# Nanobody mutations at the interface with ribosomal protein uS19

The target is the bacterial small ribosomal subunit protein uS19.

Target sequence: MARSLKKPPFVGRDVYRKLKSVLDRDSSTTGRNGFDTKSRATTILPEMIGLTIGIHNGMSFVQVFITEEMVGDKLGMYAPTRKFVKHAGDRKS

Starting nanobody, numbered sequentially along the chain: QVQLQESGGGLVQPGGSLRLSCAASGTILGSYLMGWYRQAPGKERELVASIFYFGYTDYAESVEGRFTISRDNVKNTLYLQMNSLKPEDTAMYYCRDLFRGSWGQGTQVTVSS

In silico complex, binder last:
Amino acid sequence: MARSLKKPPFVGRDVYRKLKSVLDRDSSTTGRNGFDTKSRATTILPEMIGLTIGIHNGMSFVQVFITEEMVGDKLGMYAPTRKFVKHAGDRKS
Amino acid sequence: QVQLQESGGGLVQPGGSLRLSCAASGTILGSYLMGWYRQAPGKERELVASIFYFGYTDYAESVEGRFTISRDNVKNTLYLQMNSLKPEDTAMYYCRDLFRGSWGQGTQVTVSS
Repeated sequence: MARSLKKPPFVGRDVYRKLKSVLDRDSSTTGRNGFDTKSRATTILPEMIGLTIGIHNGMSFVQVFITEEMVGDKLGMYAPTRKFVKHAGDRKS
Repeated sequence: QVQLQESGGGLVQPGGSLRLSCAASGTILGSYLMGWYRQAPGKERELVASIFYFGYTDYAESVEGRFTISRDNVKNTLYLQMNSLKPEDTAMYYCRDLFRGSWGQGTQVTVSS
């Protein structure tokens, strides 16, 4: 059973425009099936399944392949803002 | 299978108006992004207007200010209000669920010169 959203999702304007562009084109002809965004608060929509979305974590775009199980989560959940190492000592800035 | 049915096309004089409707039937899964496309003879289909579920809209430059897309999410119906029609707007108009990629059968709009 496909997931459905229970409440109106937030979608950043840049995500809306980029998603429209990707979905308007047949993905087989462009070589890239996805886009980059800084909109970490965007809710993952069913329309995004199968895309690889670059999600900004403050430093770079983390490339994330979207699956059905991710629908309803925020994009930012998959691109943590902390680095791979968190230390209570002197490495933490 | 989702079925899309366009209606509201017809013959209209330049400067006139038409309102297109697109009714969707069947089970719709995540159809937040919908759009209207058109195809004039000898040309590729082009996206003329798109709408996200509850408010974002975007328009092709050639129709901006003249066309208005809207949707009724309760009736699951998509609309295209076309004002100040020009002969260049003559085309077969299609609605599309961008998630599924499916097309309606189309409705002809002819703007007589």

All structures and binding effects described here are computed predictions rather than measurements.

## The CDR loops

The first round tests Y56N in the binder's CDR2. The starting design has no reliable pose, so the tyrosine has no assignable contacts. Predicted affinity falls, and the start remains the working design. The variant's placement is also uncertain, leaving no structural explanation.

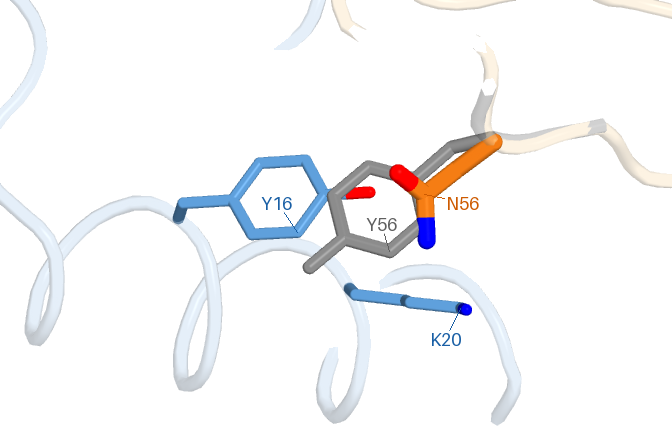
Y56N near target Y16 and K20, with the old binder overlaid on the new pose, the old side chain gray, the new one orange and target residues blue. In every panel, a dashed line is a polar contact in that particular model; the text goes by what most predictions agree on, which may be fewer bonds.

Round 2 combines Y56D with L98D in CDR3, again at positions without known partners. This variant is predicted to bind worse and is set aside. Each mutation exchanges a largely nonpolar side chain for a carboxylate, but without a dependable pose the cause stays open.

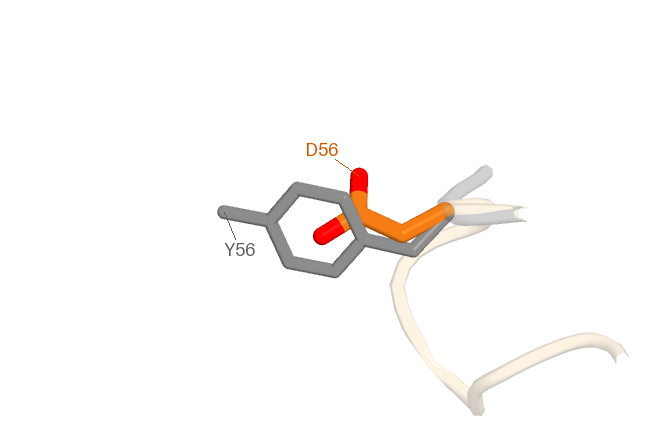
Y56D, with the old binder overlaid on the new pose and no target residue close enough to draw.

Round 3 reduces two bulky binder residues, still with no defined contacts, through L33A in CDR1 and F54S in CDR2. The modelled interaction gets much stronger, and the variant becomes the working design. A credible pose emerges: A33 rests against target E47 and hydrogen-bonds to it through its own backbone, while S54 meets target P9 and hydrogen-bonds to target Y16. Smaller side chains probably let the loops approach more closely, although the gain belongs to the pair.

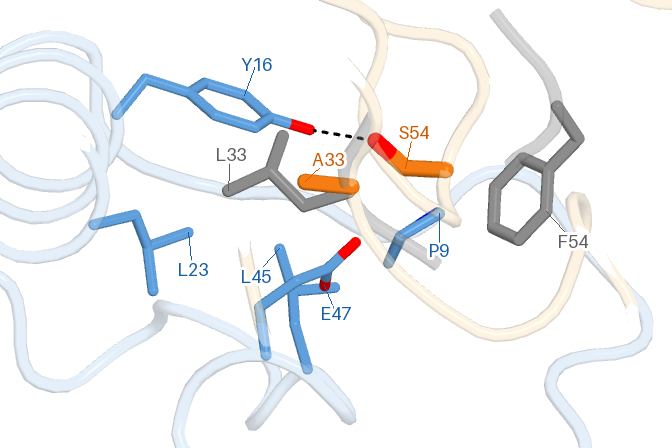
L33A and F54S among target P9, Y16, L45 and E47, with the old binder overlaid on the new pose.

Round 4 introduces S50P and D58G in CDR2. Binder S50 only grazes target K20, whereas D58 lies against that lysine and forms a salt bridge with it. Predicted affinity falls sharply, and the pose becomes uncertain. Glycine cannot pair with the lysine's charge, and proline may distort the binder's backbone; either could account for the loss.

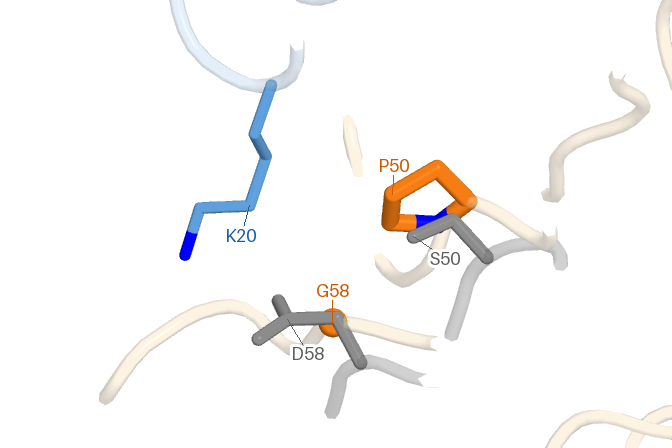
D58G and S50P beside target K20.

In round 5, S31N and S50T alter binder serines that brush target P46 and K20, respectively. The pair is predicted to be tolerated, with essentially no change in binding, and is not carried forward. Both contacts remain marginal, suggesting that these peripheral positions have room for modest polar substitutions.

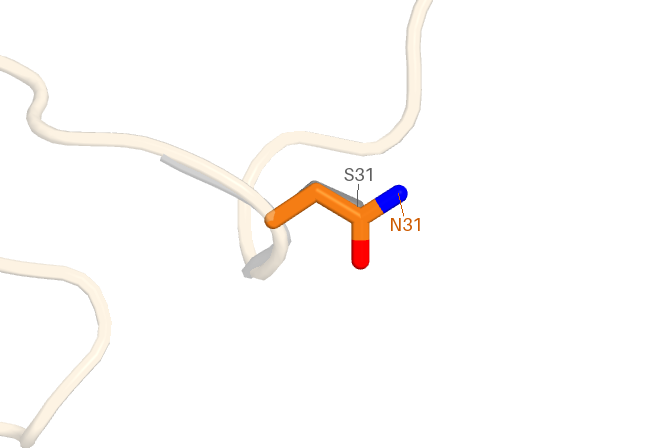
S31N, with no target residue close enough to draw.

Round 6 moves to CDR3 with R96K and F99I. Binder R96 hydrogen-bonds to the backbone of target L23 and D24, though it sits near the like charge of target R32. Binder F99 lies against target E47 and I49 and makes a backbone hydrogen bond to R32. The variant is predicted to bind far more weakly and is dropped. K96 finds a salt bridge with target D26, and I99 touches L23 and E47, but the bonds to the L23 and D24 backbone disappear, as do the backbone bonds from binder positions 98 and 99 to R32. A new charge pair apparently cannot make up for that network and the aromatic ring's contact with I49.

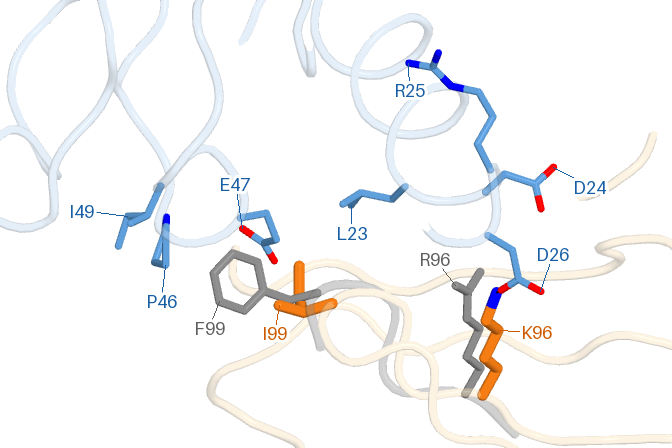
F99I and R96K near target L23, D24, D26, E47 and I49.

## Aromatic positions in CDR1 and CDR2

Round 7 pairs S31F with F52S. Binder S31 scarcely reaches target P46, while F52 nestles among target Y16, L19, K20 and E47. The mutations are predicted to be severely damaging, and no trustworthy pose remains. Serine would leave this largely nonpolar patch unfilled, a plausible cause, though the added bulk at position 31 may also matter.

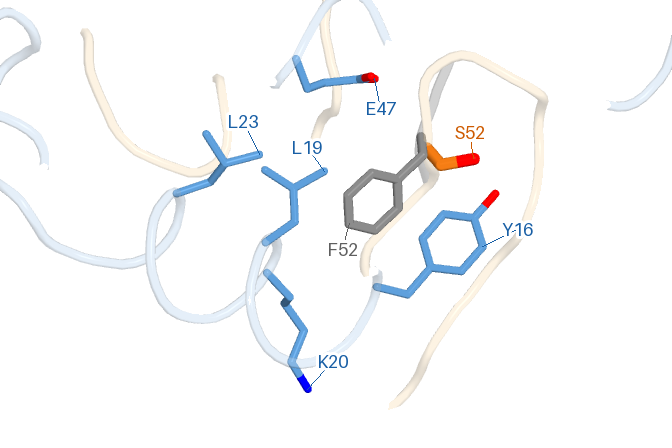
F52S among target Y16, L19, K20 and E47, with the variant overlaid on the earlier pose.

Round 8 makes Y32R in CDR1 and G101Q in CDR3. The binder's tyrosine rests on target P46, and its glycine lightly touches target R32. The modelled interaction gets much weaker, with no well-defined placement. Aromatic rings stack favorably on proline, and arginine may be a poor substitute; glutamine could also restrict a loop conformation that glycine permits.

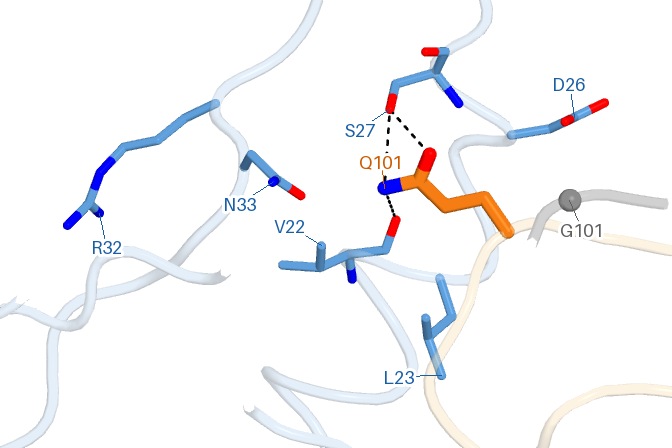
G101Q near target L23, D26, R32 and N33.

Round 9 revisits both aromatic residues with Y32M and F52G, removing the ring on target P46 and the ring among target Y16, L19, K20 and E47. Predicted affinity falls steeply, and the complex cannot be placed with confidence. This agrees with the preceding two rounds in suggesting that the rings matter, although neither is tested alone.

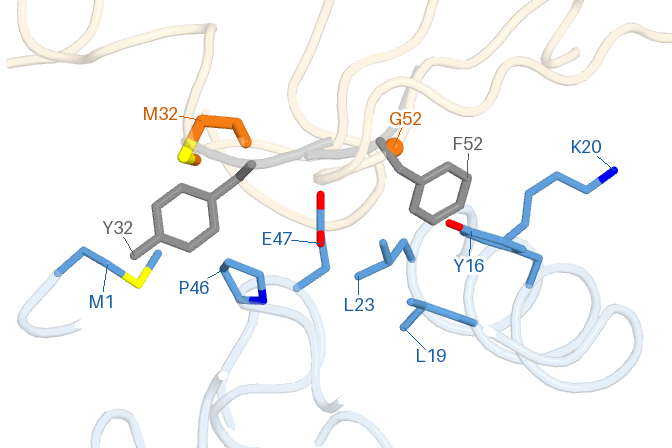
F52G and Y32M near target Y16, L19, K20, P46 and E47, with the variant overlaid on the earlier pose.

## The CDR2 contacts around target P9 and Y16

Round 10 makes only S54M, replacing the binder serine that touches target P9 and hydrogen-bonds to target Y16. The variant is predicted to bind far worse, and its pose is unreliable. This isolates position 54 as sensitive: methionine lacks the hydroxyl and is probably too long for the site.

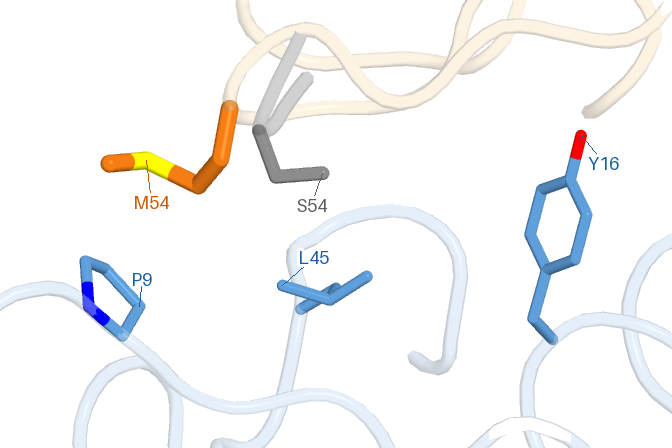
S54M beside target P9, Y16 and L45.

Round 11 combines S54Y and D58S, changing the binder's partner for target P9 and Y16 along with its salt bridge to target K20. Here the modelled interaction gets much weaker and the pose is unresolved. Tyrosine keeps a hydroxyl but places it beyond a large ring. Crowding would fit the results with phenylalanine and methionine at position 54, but the missing charge at 58 is an equally available explanation.

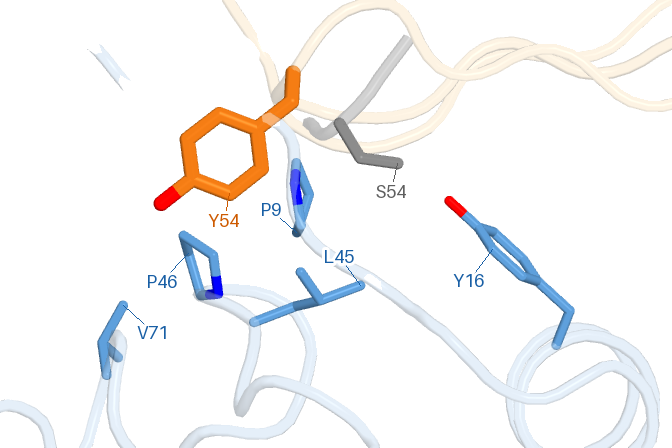
S54Y near target P9, Y16, L45 and P46.

Round 12 enlarges two binder rings with F52Y and Y56W. F52 occupies the patch formed by target Y16, L19, K20 and E47, and Y56 leans on target Y16. Together the mutations are predicted to be highly damaging, leaving no convincing pose. Aromatic character alone thus seems insufficient: the added hydroxyl may be buried without a partner, or the tryptophan may not fit.

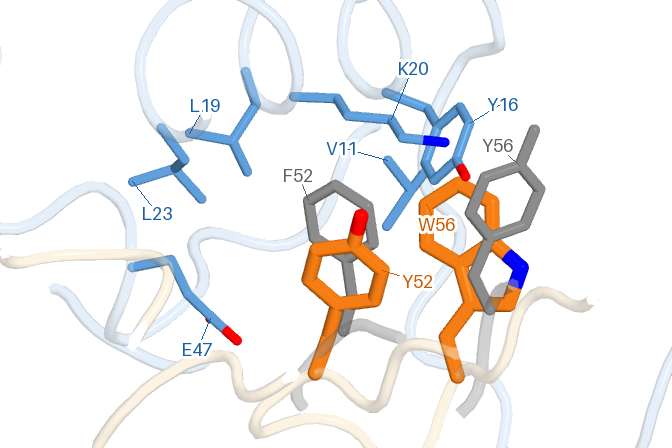
F52Y and Y56W around target Y16, L19, K20 and E47.

## CDR3 and the CDR2 loop

Round 13 tests R100G in CDR3, where the binder's arginine makes only glancing contact with target S28 and T29. Predicted affinity falls markedly, and the pose becomes doubtful. Such light contacts do not explain the loss; glycine may make the loop too flexible.

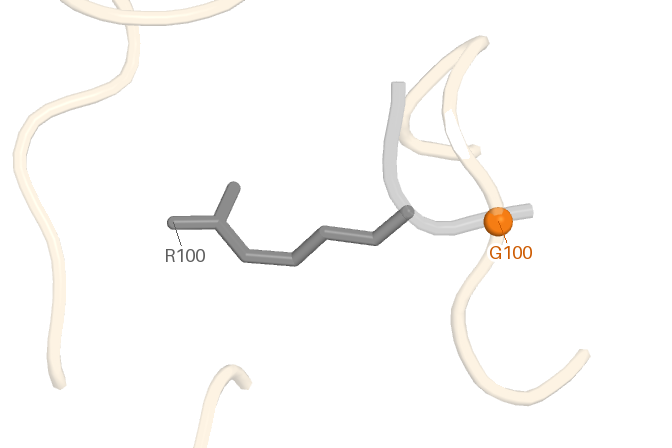
R100G, with no target residue close enough to draw.

Round 14 introduces opposite charges through Y56K and G101E. Binder Y56 rests against target Y16, and G101 skims target R32. The variant is predicted to bind much more weakly, without a secure pose, so the round 3 variant is still the working design. Lysine gives up ring contact and may face repulsion from target R13 and R17. Any attraction between glutamate and R32 appears insufficient, or the loop may need its glycine.

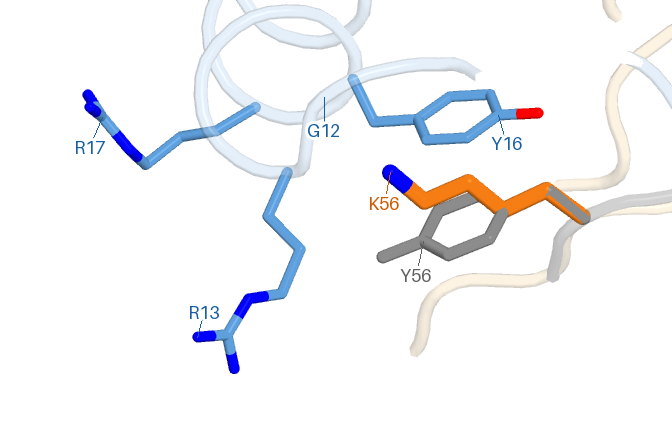
Y56K near target R13, Y16 and R17, with the variant overlaid on the earlier pose.

Round 15 makes L98M and F99Y in CDR3. Binder L98 contacts target L23, F99 contacts target E47 and I49, and both hydrogen-bond through their backbones to target R32. The variant is predicted to bind more tightly and becomes the working design. The bonds to R32 persist, and M98 reaches target D24 as well as L23. Y99 stays on E47 but trades its packing against I49 for a hydrogen bond to that residue's backbone. Methionine's flexible reach and tyrosine's hydroxyl may both contribute; their effects are not separated.

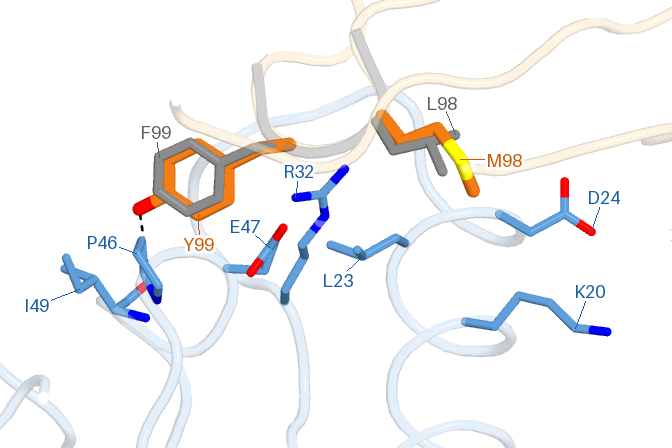
F99Y and L98M near target L23, D24, R32, E47 and I49.

Round 16 tests Y53S in CDR2, where the binder's tyrosine lies against target P46 and its backbone hydrogen-bonds to target E47. Predicted affinity rises, and the mutation is kept. S53 preserves both interactions and adds a side-chain hydrogen bond to E47. The ring therefore seems dispensable here, with a short hydroxyl group better placed to meet the glutamate.

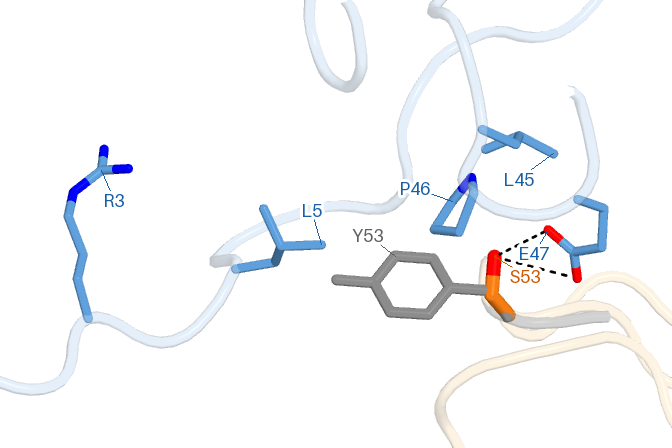
Y53S beside target L45, P46 and E47.

## The interface as a whole

The round 16 variant is the best design overall, carrying L33A, Y53S, F54S, L98M and F99Y. It has a confidently modelled interface and is predicted to bind far better than the start.

Final sequence: QVQLQESGGGLVQPGGSLRLSCAASGTILGSYAMGWYRQAPGKERELVASIFSSGYTDYAESVEGRFTISRDNVKNTLYLQMNSLKPEDTAMYYCRDMYRGSWGQGTQVTVSS

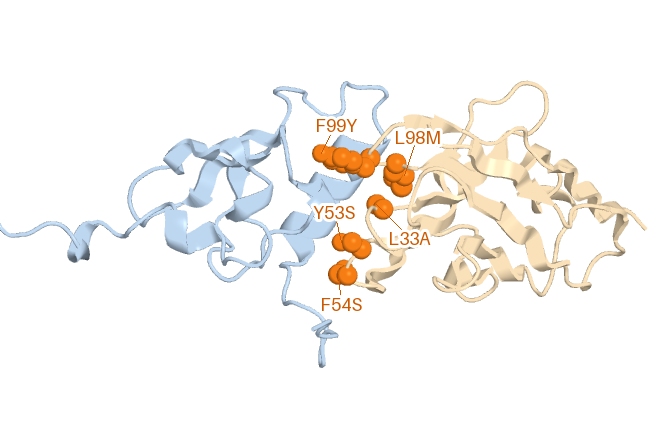
The final complex, with the target pale blue, the binder pale orange and the side chains that differ from the start as orange spheres.

The predictions favor a binder that covers the helical face bearing target Y16, L19, K20, L23 and D24 while surrounding target P46 and E47. Binder F52 bridges these regions, with Y32 on P46 and E47 and Y56 on Y16. Close approach appears to suit small residues: alanine at 33, serine at 53 to bond with E47, and serine at 54 to bond with Y16.

Along the helix, the favored arrangement places an acidic residue at binder position 58 opposite K20, arginine at 96 against the L23 and D24 backbone, and flexible, nonpolar methionine at 98. The binder's unmutated framework adds Y37, hydrogen-bonded to D24, and L47, against K20 and D24. Tyrosine at 99 touches target T29 and E47 and bonds to the I49 backbone.

The predictions most directly discourage methionine at binder position 54, glycine at 100 and, in the starting design, asparagine at 56. Paired mutations argue more tentatively against other bulky residues at 54, replacing the rings at 32, 52, 56 or 99 with nonaromatic side chains, enlarging those at 52 and 56, removing the charge at 58, and giving up R96 or G101.